A leucine in a loop, with two asparagines on one side and a tryptophan on the other, marks this site on a GNAT superfamily N-acetyltransferase from Paenibacillus. Facing it is a 65-residue helical minibinder. All structures and effects on binding here are computed, and none has been checked by experiment.

The target sequence: MTVIIRTTQPEDLIPLTALMHEYVVGFYNNLWPGDEAIHLLINNLLNHQIGVQFVAEQDNQLIGFSTLYFTYSTMKAERVAIMNDLFVVEAFRDSEVETKLFEQCQQYTREYGCPYMSWITAETNVRAQQLFERLGATRGAWVNYSIT

The starting binder: MSSEEKALEGARRYARAFKEGSEEEDKAKLEHAEAVEKEKAKLNGKERAELLEKITKVQEEVLNE

Predicted structure:
Amino acid sequence: MTVIIRTTQPEDLIPLTALMHEYVVGFYNNLWPGDEAIHLLINNLLNHQIGVQFVAEQDNQLIGFSTLYFTYSTMKAERVAIMNDLFVVEAFRDSEVETKLFEQCQQYTREYGCPYMSWITAETNVRAQQLFERLGATRGAWVNYSIT
Amino acid sequence: MSSEEKALEGARRYARAFKEGSEEEDKAKLEHAEAVEKEKAKLNGKERAELLEKITKVQEEVLNE
Repeated sequence: MTVIIRTTQPEDLIPLTALMHEYVVGFYNNLWPGDEAIHLLINNLLNHQIGVQFVAEQDNQLIGFSTLYFTYSTMKAERVAIMNDLFVVEAFRDSEVETKLFEQCQQYTREYGCPYMSWITAETNVRAQQLFERLGATRGAWVNYSIT
Repeated sequence: MSSEEKALEGARRYARAFKEGSEEEDKAKLEHAEAVEKEKAKLNGKERAELLEKITKVQEEVLNE
């Protein structure tokens, strides 16, 4: 069965919300922000201004998604992309679907004119780190901080 | 109490620690994650989705108290 990678459409709202629920609550064990907030986020990404989402579709089912957000690098004075999310359902984990979603993000970043795409992953997520290194990513030297 | 009920109680504890800004939030999240992974291992895809909806429901109840 063919896997299709494409940008999101308005008709994806409900199935993508379910997929993002699996990601947020199931994979990361985070609290759900609420359907209303997630729907607003999905809708705000449809015009590709602040970011873009891609979905992987097989047999009319969404089986993965990714999210790019756009920002700026002051040092380059150019827009850059952050790959904030990369997720496939467990049945397709370690399949080519995850790589296809990553490569779509990378291609879009280049076509958007960004000098690079950056992202973070957990220190304990060795599987993802190994995948990204095989795909040619360079591990950064910066420490990530946050404050609440 | 069943293993599912224990996992849902862990989900409530995490939501409460989050709501209160507790020093226990990181520990509660870890314990919640461990219990949910244990339950997911017993379940098919439909049953996993149902579990995750129950988790969200109980956590929303705590957050809305």

The target offers His21, Glu22, Val25, Gly26 and Tyr28 in a helical stretch, and Asn29, Asn30, Leu31, Trp32 and Glu90 in loops. Edits always refer to the binder. Each variant is built on, and compared with, the working design, meaning the best so far.

What happens with His32Phe/Leu52Val? His32, on the binder's second helix, grazes target Asn29, while Leu52, on the third, rests against target Glu22, Val25 and Gly26. The result is a large predicted loss, with no reliable bound arrangement. Valine's branching suits helices less well than leucine's, which may contribute, but the two edits cannot be separated.

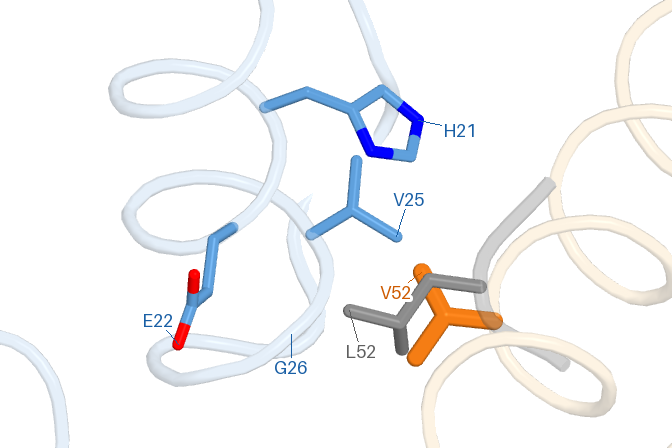
Leu52Val beside target His21, Glu22, Val25 and Gly26, with the old side chain gray, the new one orange and target residues blue. These views use one predicted model apiece and draw its polar contacts as dashes; only those that persist from model to model count as bonds in the text.

How does Phe18Met/Lys29Ile/Thr56Pro fare? Phe18, on the first helix, leans on target Leu31, and Lys29 hydrogen-bonds to target Asn30. Thr56 hydrogen-bonds to target His21 and sits against Trp32. The set is predicted to be strongly deleterious, and the binder finds no convincing placement. Isoleucine and proline cannot make those side-chain hydrogen bonds, and proline probably disturbs the third helix too.

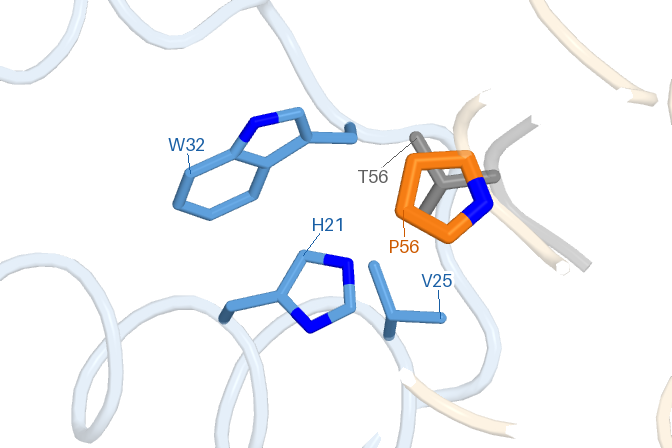
Thr56Pro overlaid on the working design's pose, with target His21, Val25 and Trp32.

What about Lys29Leu/Val36Thr? Both sit on the second helix, where Lys29 bonds to target Asn30 and Val36 brushes target Asn29. A predicted loss follows, and the docking becomes uncertain. Leucine has no amino group to offer the asparagine, a plausible cost, though the threonine may share the blame.

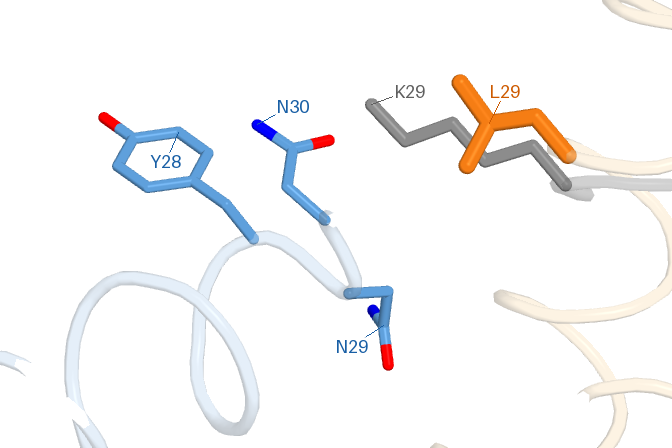
Lys29Leu near target Tyr28, Asn29 and Asn30.

Where does Phe18Tyr/Glu53Gln lead? Phe18 lies against target Leu31, and Glu53 just reaches target His21. This pair brings a predicted gain and joins the working design. Tyr18 keeps an aromatic ring on the leucine, and Gln53 still only skims the histidine. Removing a negative charge near target Glu22 might help, but the contacts themselves show no clear cause.

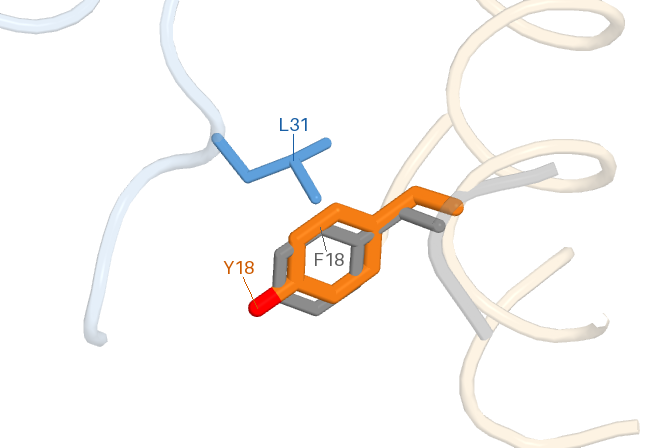
Phe18Tyr beside target Leu31.

What comes of Tyr18Met/His32Gln/Thr56Trp? Tyr18 covers target Leu31, His32 lightly touches target Asn29, and Thr56 engages target His21 and Trp32. The predicted loss is large, leaving no trustworthy complex. Tryptophan may be too bulky for the threonine's place, and methionine gives up the ring at Leu31.

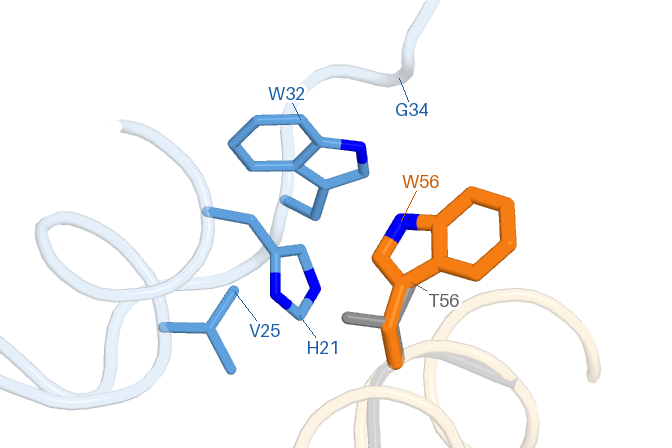
Thr56Trp overlaid on the working design's pose, with target His21, Val25, Trp32 and Gly34.

How does the binder take Ala15Ser/Tyr18Phe/Glu37Tyr/Ile55Thr? Tyr18 presses on target Leu31, while Ala15, Glu37 and Ile55 have only glancing contact with target Leu31, Gly26 and Val25, respectively. Together the edits are predicted to be highly deleterious, with no settled binding position. The starting design docks with Phe18, so the other edits probably contribute, perhaps by putting hydroxyls beside nonpolar target residues.

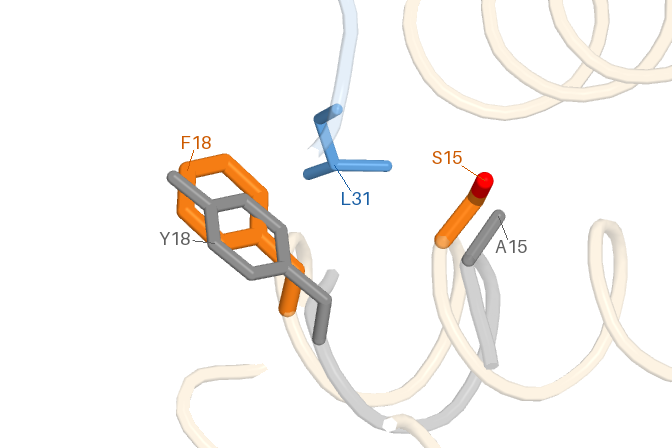
Tyr18Phe and Ala15Ser around target Leu31.

What does Arg48Lys/Ala49Leu/Leu52Asp do? Along the third helix, Arg48 forms a salt bridge with target Glu90, Ala49 has no lasting contact, and Leu52 spans target Glu22, Val25 and Gly26. The trio is predicted to be beneficial and is carried forward. Lys48 keeps the salt bridge, Leu49 now lies against Glu22, and Asp52 packs only on Val25. The larger residue at 49 may take over surface that Leu52 gives up, though no edit is tested alone.

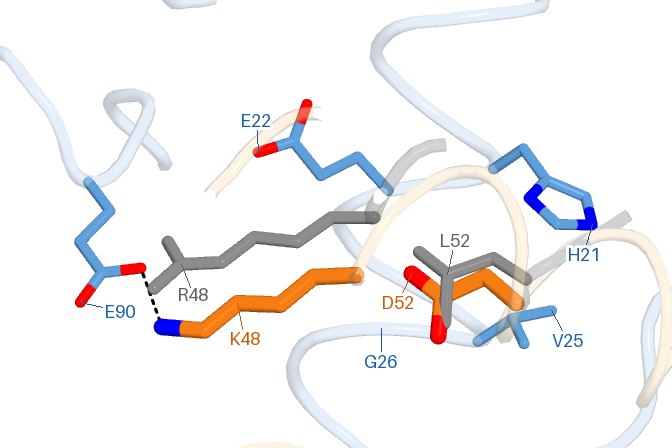
Leu52Asp and Arg48Lys with target His21, Glu22, Val25, Gly26 and Glu90.

What follows from Tyr18Leu/Ala33Tyr/Lys48Arg? Tyr18 meets target Leu31, Ala33 sits against target Asn29, and Lys48 pairs with target Glu90. A large predicted loss results, without a dependable pose. Arginine has already made that salt bridge in earlier designs, so suspicion falls on the missing ring at 18 or on crowding at 33.

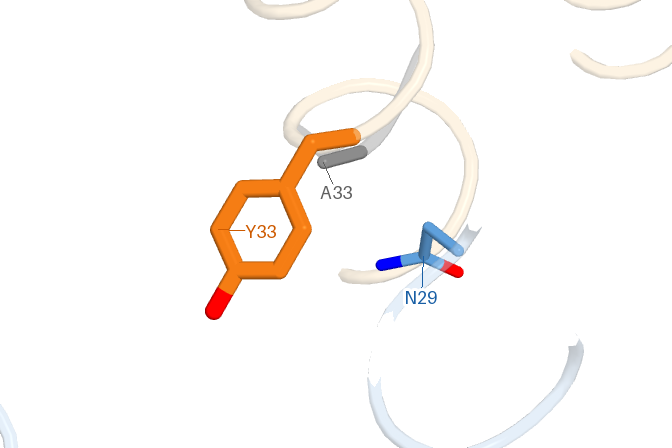
Ala33Tyr beside target Asn29.

And Ala15Tyr/Asp52His/Ile55Trp/Gln59Arg? Gln59 packs against target Leu31 and Asp52 against target Val25, with Ala15 and Ile55 at the fringes of those same two residues. This combination is predicted to be severely deleterious, and no clear docking survives. All four side chains grow, so the likeliest explanation is more bulk than the interface can hold.

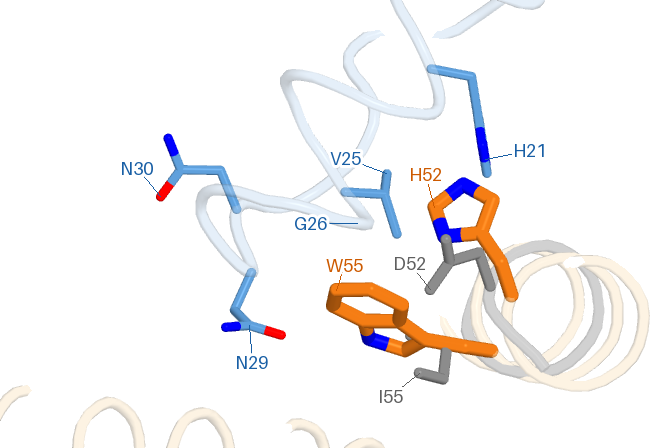
Asp52His and Ile55Trp overlaid on the working design's pose, with target His21, Val25, Gly26, Asn29 and Asn30.

What is the effect of His32Met/Gln53Lys? His32 grazes target Asn29, and Gln53, in this model of the working design, hydrogen-bonds to target His21. The pair is predicted to be neutral, so the working design stands. Met32 settles more fully against Asn29, while Lys53 keeps only faint contact with His21. Added packing and a lost hydrogen bond may cancel out.

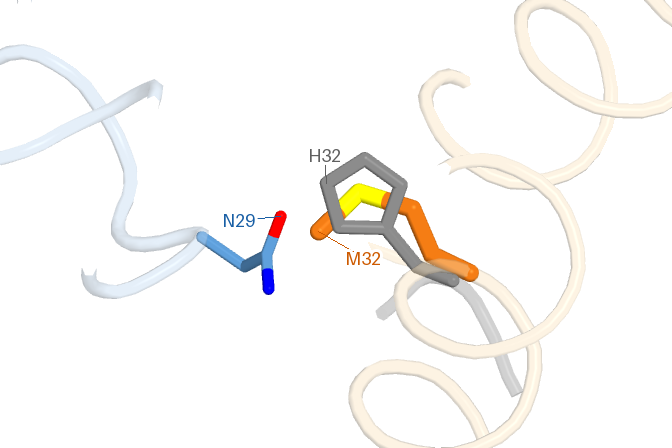
His32Met beside target Asn29.

How do things change with Ala33Val/Lys40Glu? Ala33 rests on target Asn29, and Lys40 donates a hydrogen bond to the backbone of target Gly26. The outcome is a predicted loss. Val33 still meets Asn29, but Glu40 holds no stable contact. A carboxylate cannot donate to a backbone carbonyl, which makes the charge reversal the more likely cause.

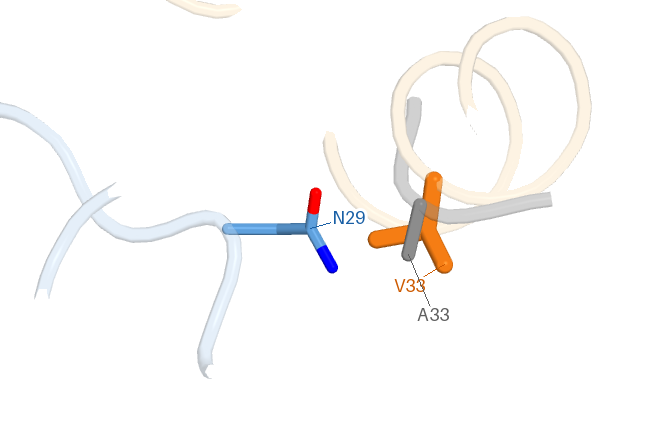
Ala33Val beside target Asn29.

What does His32Ser/Val36Ile bring? Both original residues lie at the edge of target Asn29. The variant is predicted to be strongly deleterious. Its new side chains still just brush Asn29, while binder Tyr14 gains packing on target Asn30 and binder Lys29 gains a backbone hydrogen bond to target Asn29. These contacts do not explain the loss.

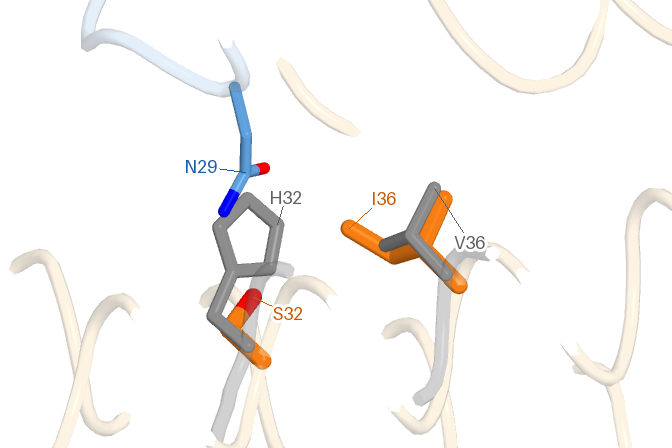
His32Ser and Val36Ile around target Asn29.

What happens with Leu30Glu/His32Met/Asp52Asn/Gln53Lys? Binder Leu30 has no regular target contact, His32 skims target Asn29, Asp52 lies on target Val25, and Gln53 bonds to target His21. Here there is a predicted gain, and all four edits enter the working design. Met32 packs on Asn29, Asn52 stays on Val25, Lys53 grazes His21, and Glu30 remains clear of the target. Since His32Met/Gln53Lys was neutral, the gain seems to need Leu30Glu, Asp52Asn or both. An uncharged amide may sit more comfortably than a carboxylate beside Val25 and acidic Glu22.

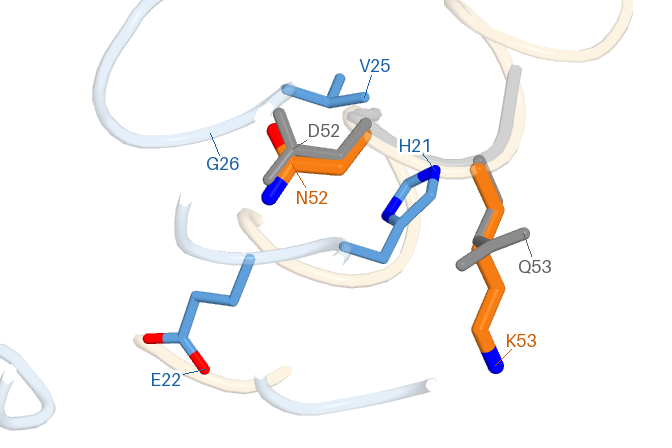
Asp52Asn and Gln53Lys with target His21, Glu22, Val25 and Gly26.

Where does Ala33Gly/Leu49Phe/Lys53Arg leave the binder? Ala33 sits against target Asn29, Leu49 against target Glu22, and Lys53 at the margin of target His21. The edits are predicted to be deleterious. Phe49 keeps contact with Glu22 and Arg53 leans further onto His21, but Gly33 hardly reaches Asn29. Glycine removes a packing methyl group and tends to loosen helices, which may outweigh the arginine's added contact.

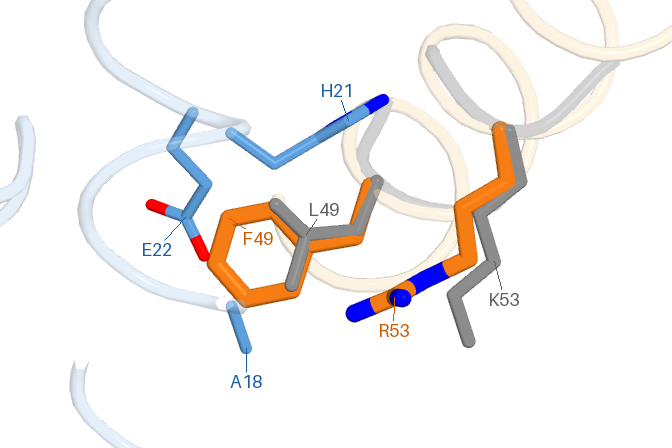
Leu49Phe and Lys53Arg near target Ala18, His21 and Glu22.

What about Lys29Tyr/Met32Phe/Leu63Ala? Lys29 and Met32 both pack on target Asn29, with the lysine also bonding to target Asn30, and Leu63 brushes target Leu31. This gives a predicted loss. Both new rings meet Asn29, and Tyr29 hydrogen-bonds to the backbone of target Tyr28, but the Asn30 bond disappears and Ala63 falls out of contact. The new hydrogen bond may be a poor substitute for the old one.

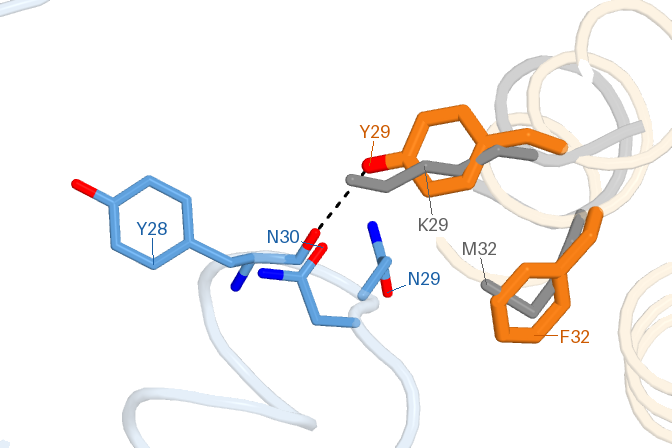
Lys29Tyr and Met32Phe with target Tyr28, Asn29 and Asn30.

How does Lys40Phe/Leu63Met turn out? Lys40 bonds to the backbone of target Gly26, and Leu63 is at the rim of target Leu31. A large predicted loss comes with an unresolved binding position. Like glutamate before it, phenylalanine cannot donate that hydrogen bond, again suggesting that the lysine matters, although Met63 is not tested alone.

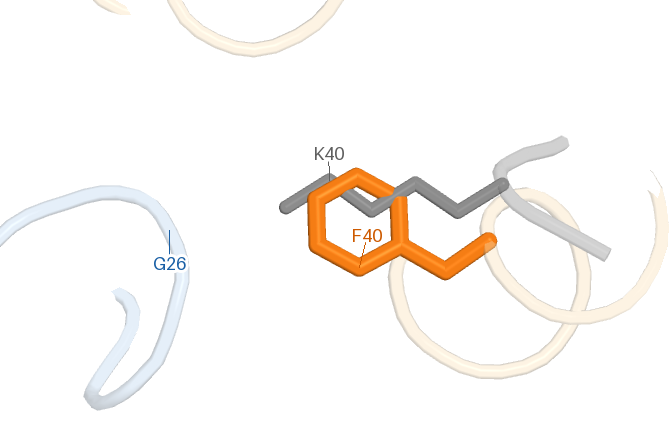
Lys40Phe beside target Gly26.

What results from Asn52His/Thr56Asp/Leu63Met? Asn52 rests on target Val25, Thr56 contacts target His21 and Trp32, and Leu63 grazes target Leu31. The set is predicted to be highly deleterious, with no credible complex. Aspartate puts a charge where threonine offers a hydroxyl and a methyl, and histidine may fit poorly at 52, as its earlier appearance also suggests.

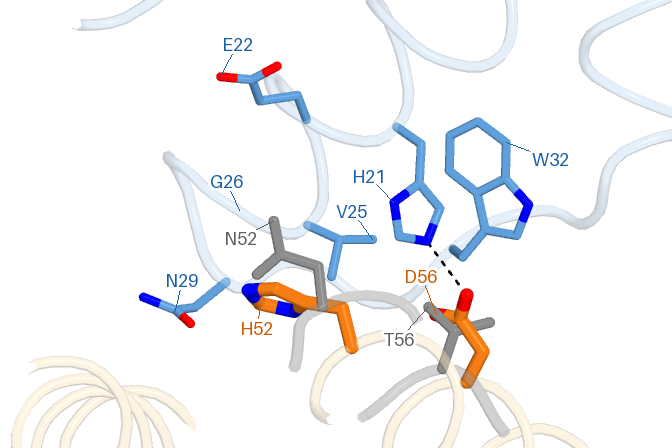
Asn52His and Thr56Asp with target His21, Glu22, Val25, Gly26, Asn29 and Trp32.

What does Leu49His/Ile55Arg/Thr56Asn do? Leu49 lies against target Glu22, Ile55 skims target Val25, and Thr56 bridges target His21 and Trp32. The predicted loss is large. Arg55 makes new hydrogen bonds to target Asn29 and the Val25 backbone, but His49 drops away from Glu22, and Asn56 keeps Trp32 while losing the His21 bond. The new bonds apparently do not repay what is given up.

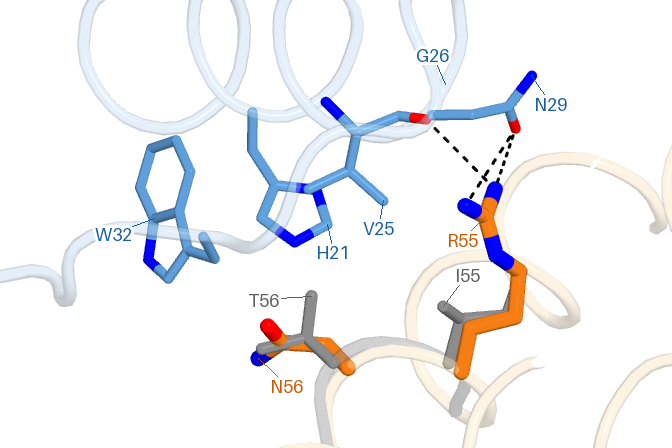
Thr56Asn and Ile55Arg with target His21, Val25, Gly26, Asn29 and Trp32.

What comes of Tyr18Met/Leu49Phe? Tyr18 packs on target Leu31, and Leu49 on target Glu22. The pair is predicted to be strongly deleterious. Met18 still meets Leu31 and binder Leu63 gains packing there, but binder Tyr14 loses its own, and Phe49 only skims Glu22. The ring at 18 may help organize the side chains around the target's leucine, though Phe49 could also contribute.

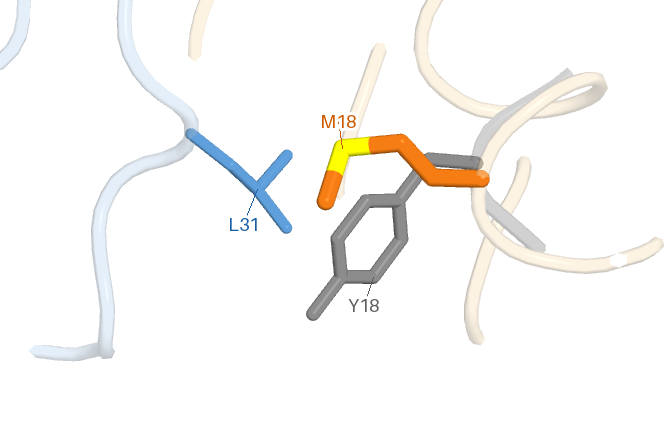
Tyr18Met beside target Leu31.

The best design overall is the one produced by Leu30Glu/His32Met/Asp52Asn/Gln53Lys. Relative to the start it carries Phe18Tyr/Leu30Glu/His32Met/Arg48Lys/Ala49Leu/Leu52Asn/Glu53Lys, for a large predicted gain and a confidently modeled interface.

Its sequence: MSSEEKALEGARRYARAYKEGSEEEDKAKEEMAEAVEKEKAKLNGKEKLELNKKITKVQEEVLNE

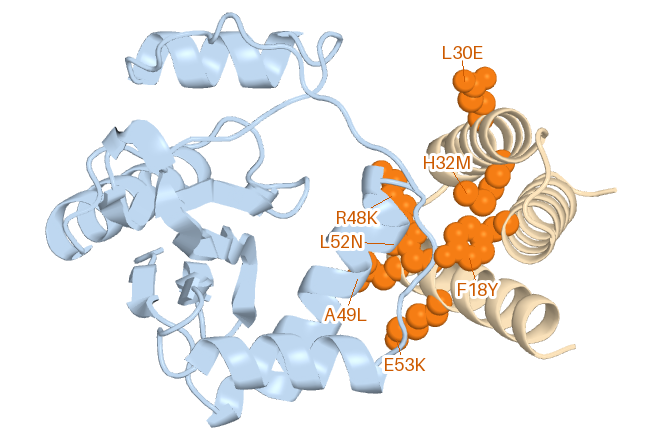
The whole final complex, with the target pale blue, the binder pale orange and side chains that differ from the start as orange spheres.

What, then, does this target want? The predictions favor surrounding its Leu31 with binder Tyr14, Tyr18 and Gln59, keeping an aromatic ring at 18. They also favor binder Thr56, whose hydroxyl and methyl suit target His21 and Trp32. Every variant replacing that threonine, or removing the ring at 18, shows a large predicted loss, though always alongside other edits.

The favored polar anchors are lysines: binder Lys29 to target Asn30, Lys40 to the backbone of target Gly26, and Lys48 to target Glu90, where arginine can also form the bridge. Between them, the models prefer flexible Met32 and small Ala33 against target Asn29, Leu49 against target Glu22, and a compact polar residue such as Asn52 against target Val25.

The predictions argue against rings at binder positions 33, 49 and 52, extra bulk at 55 and 56, glycine or proline in the contacting helices, and giving up the hydrogen-bonding lysines at 29 and 40. New contacts alone are a poor guide here, since several variants add them and still end in a predicted loss.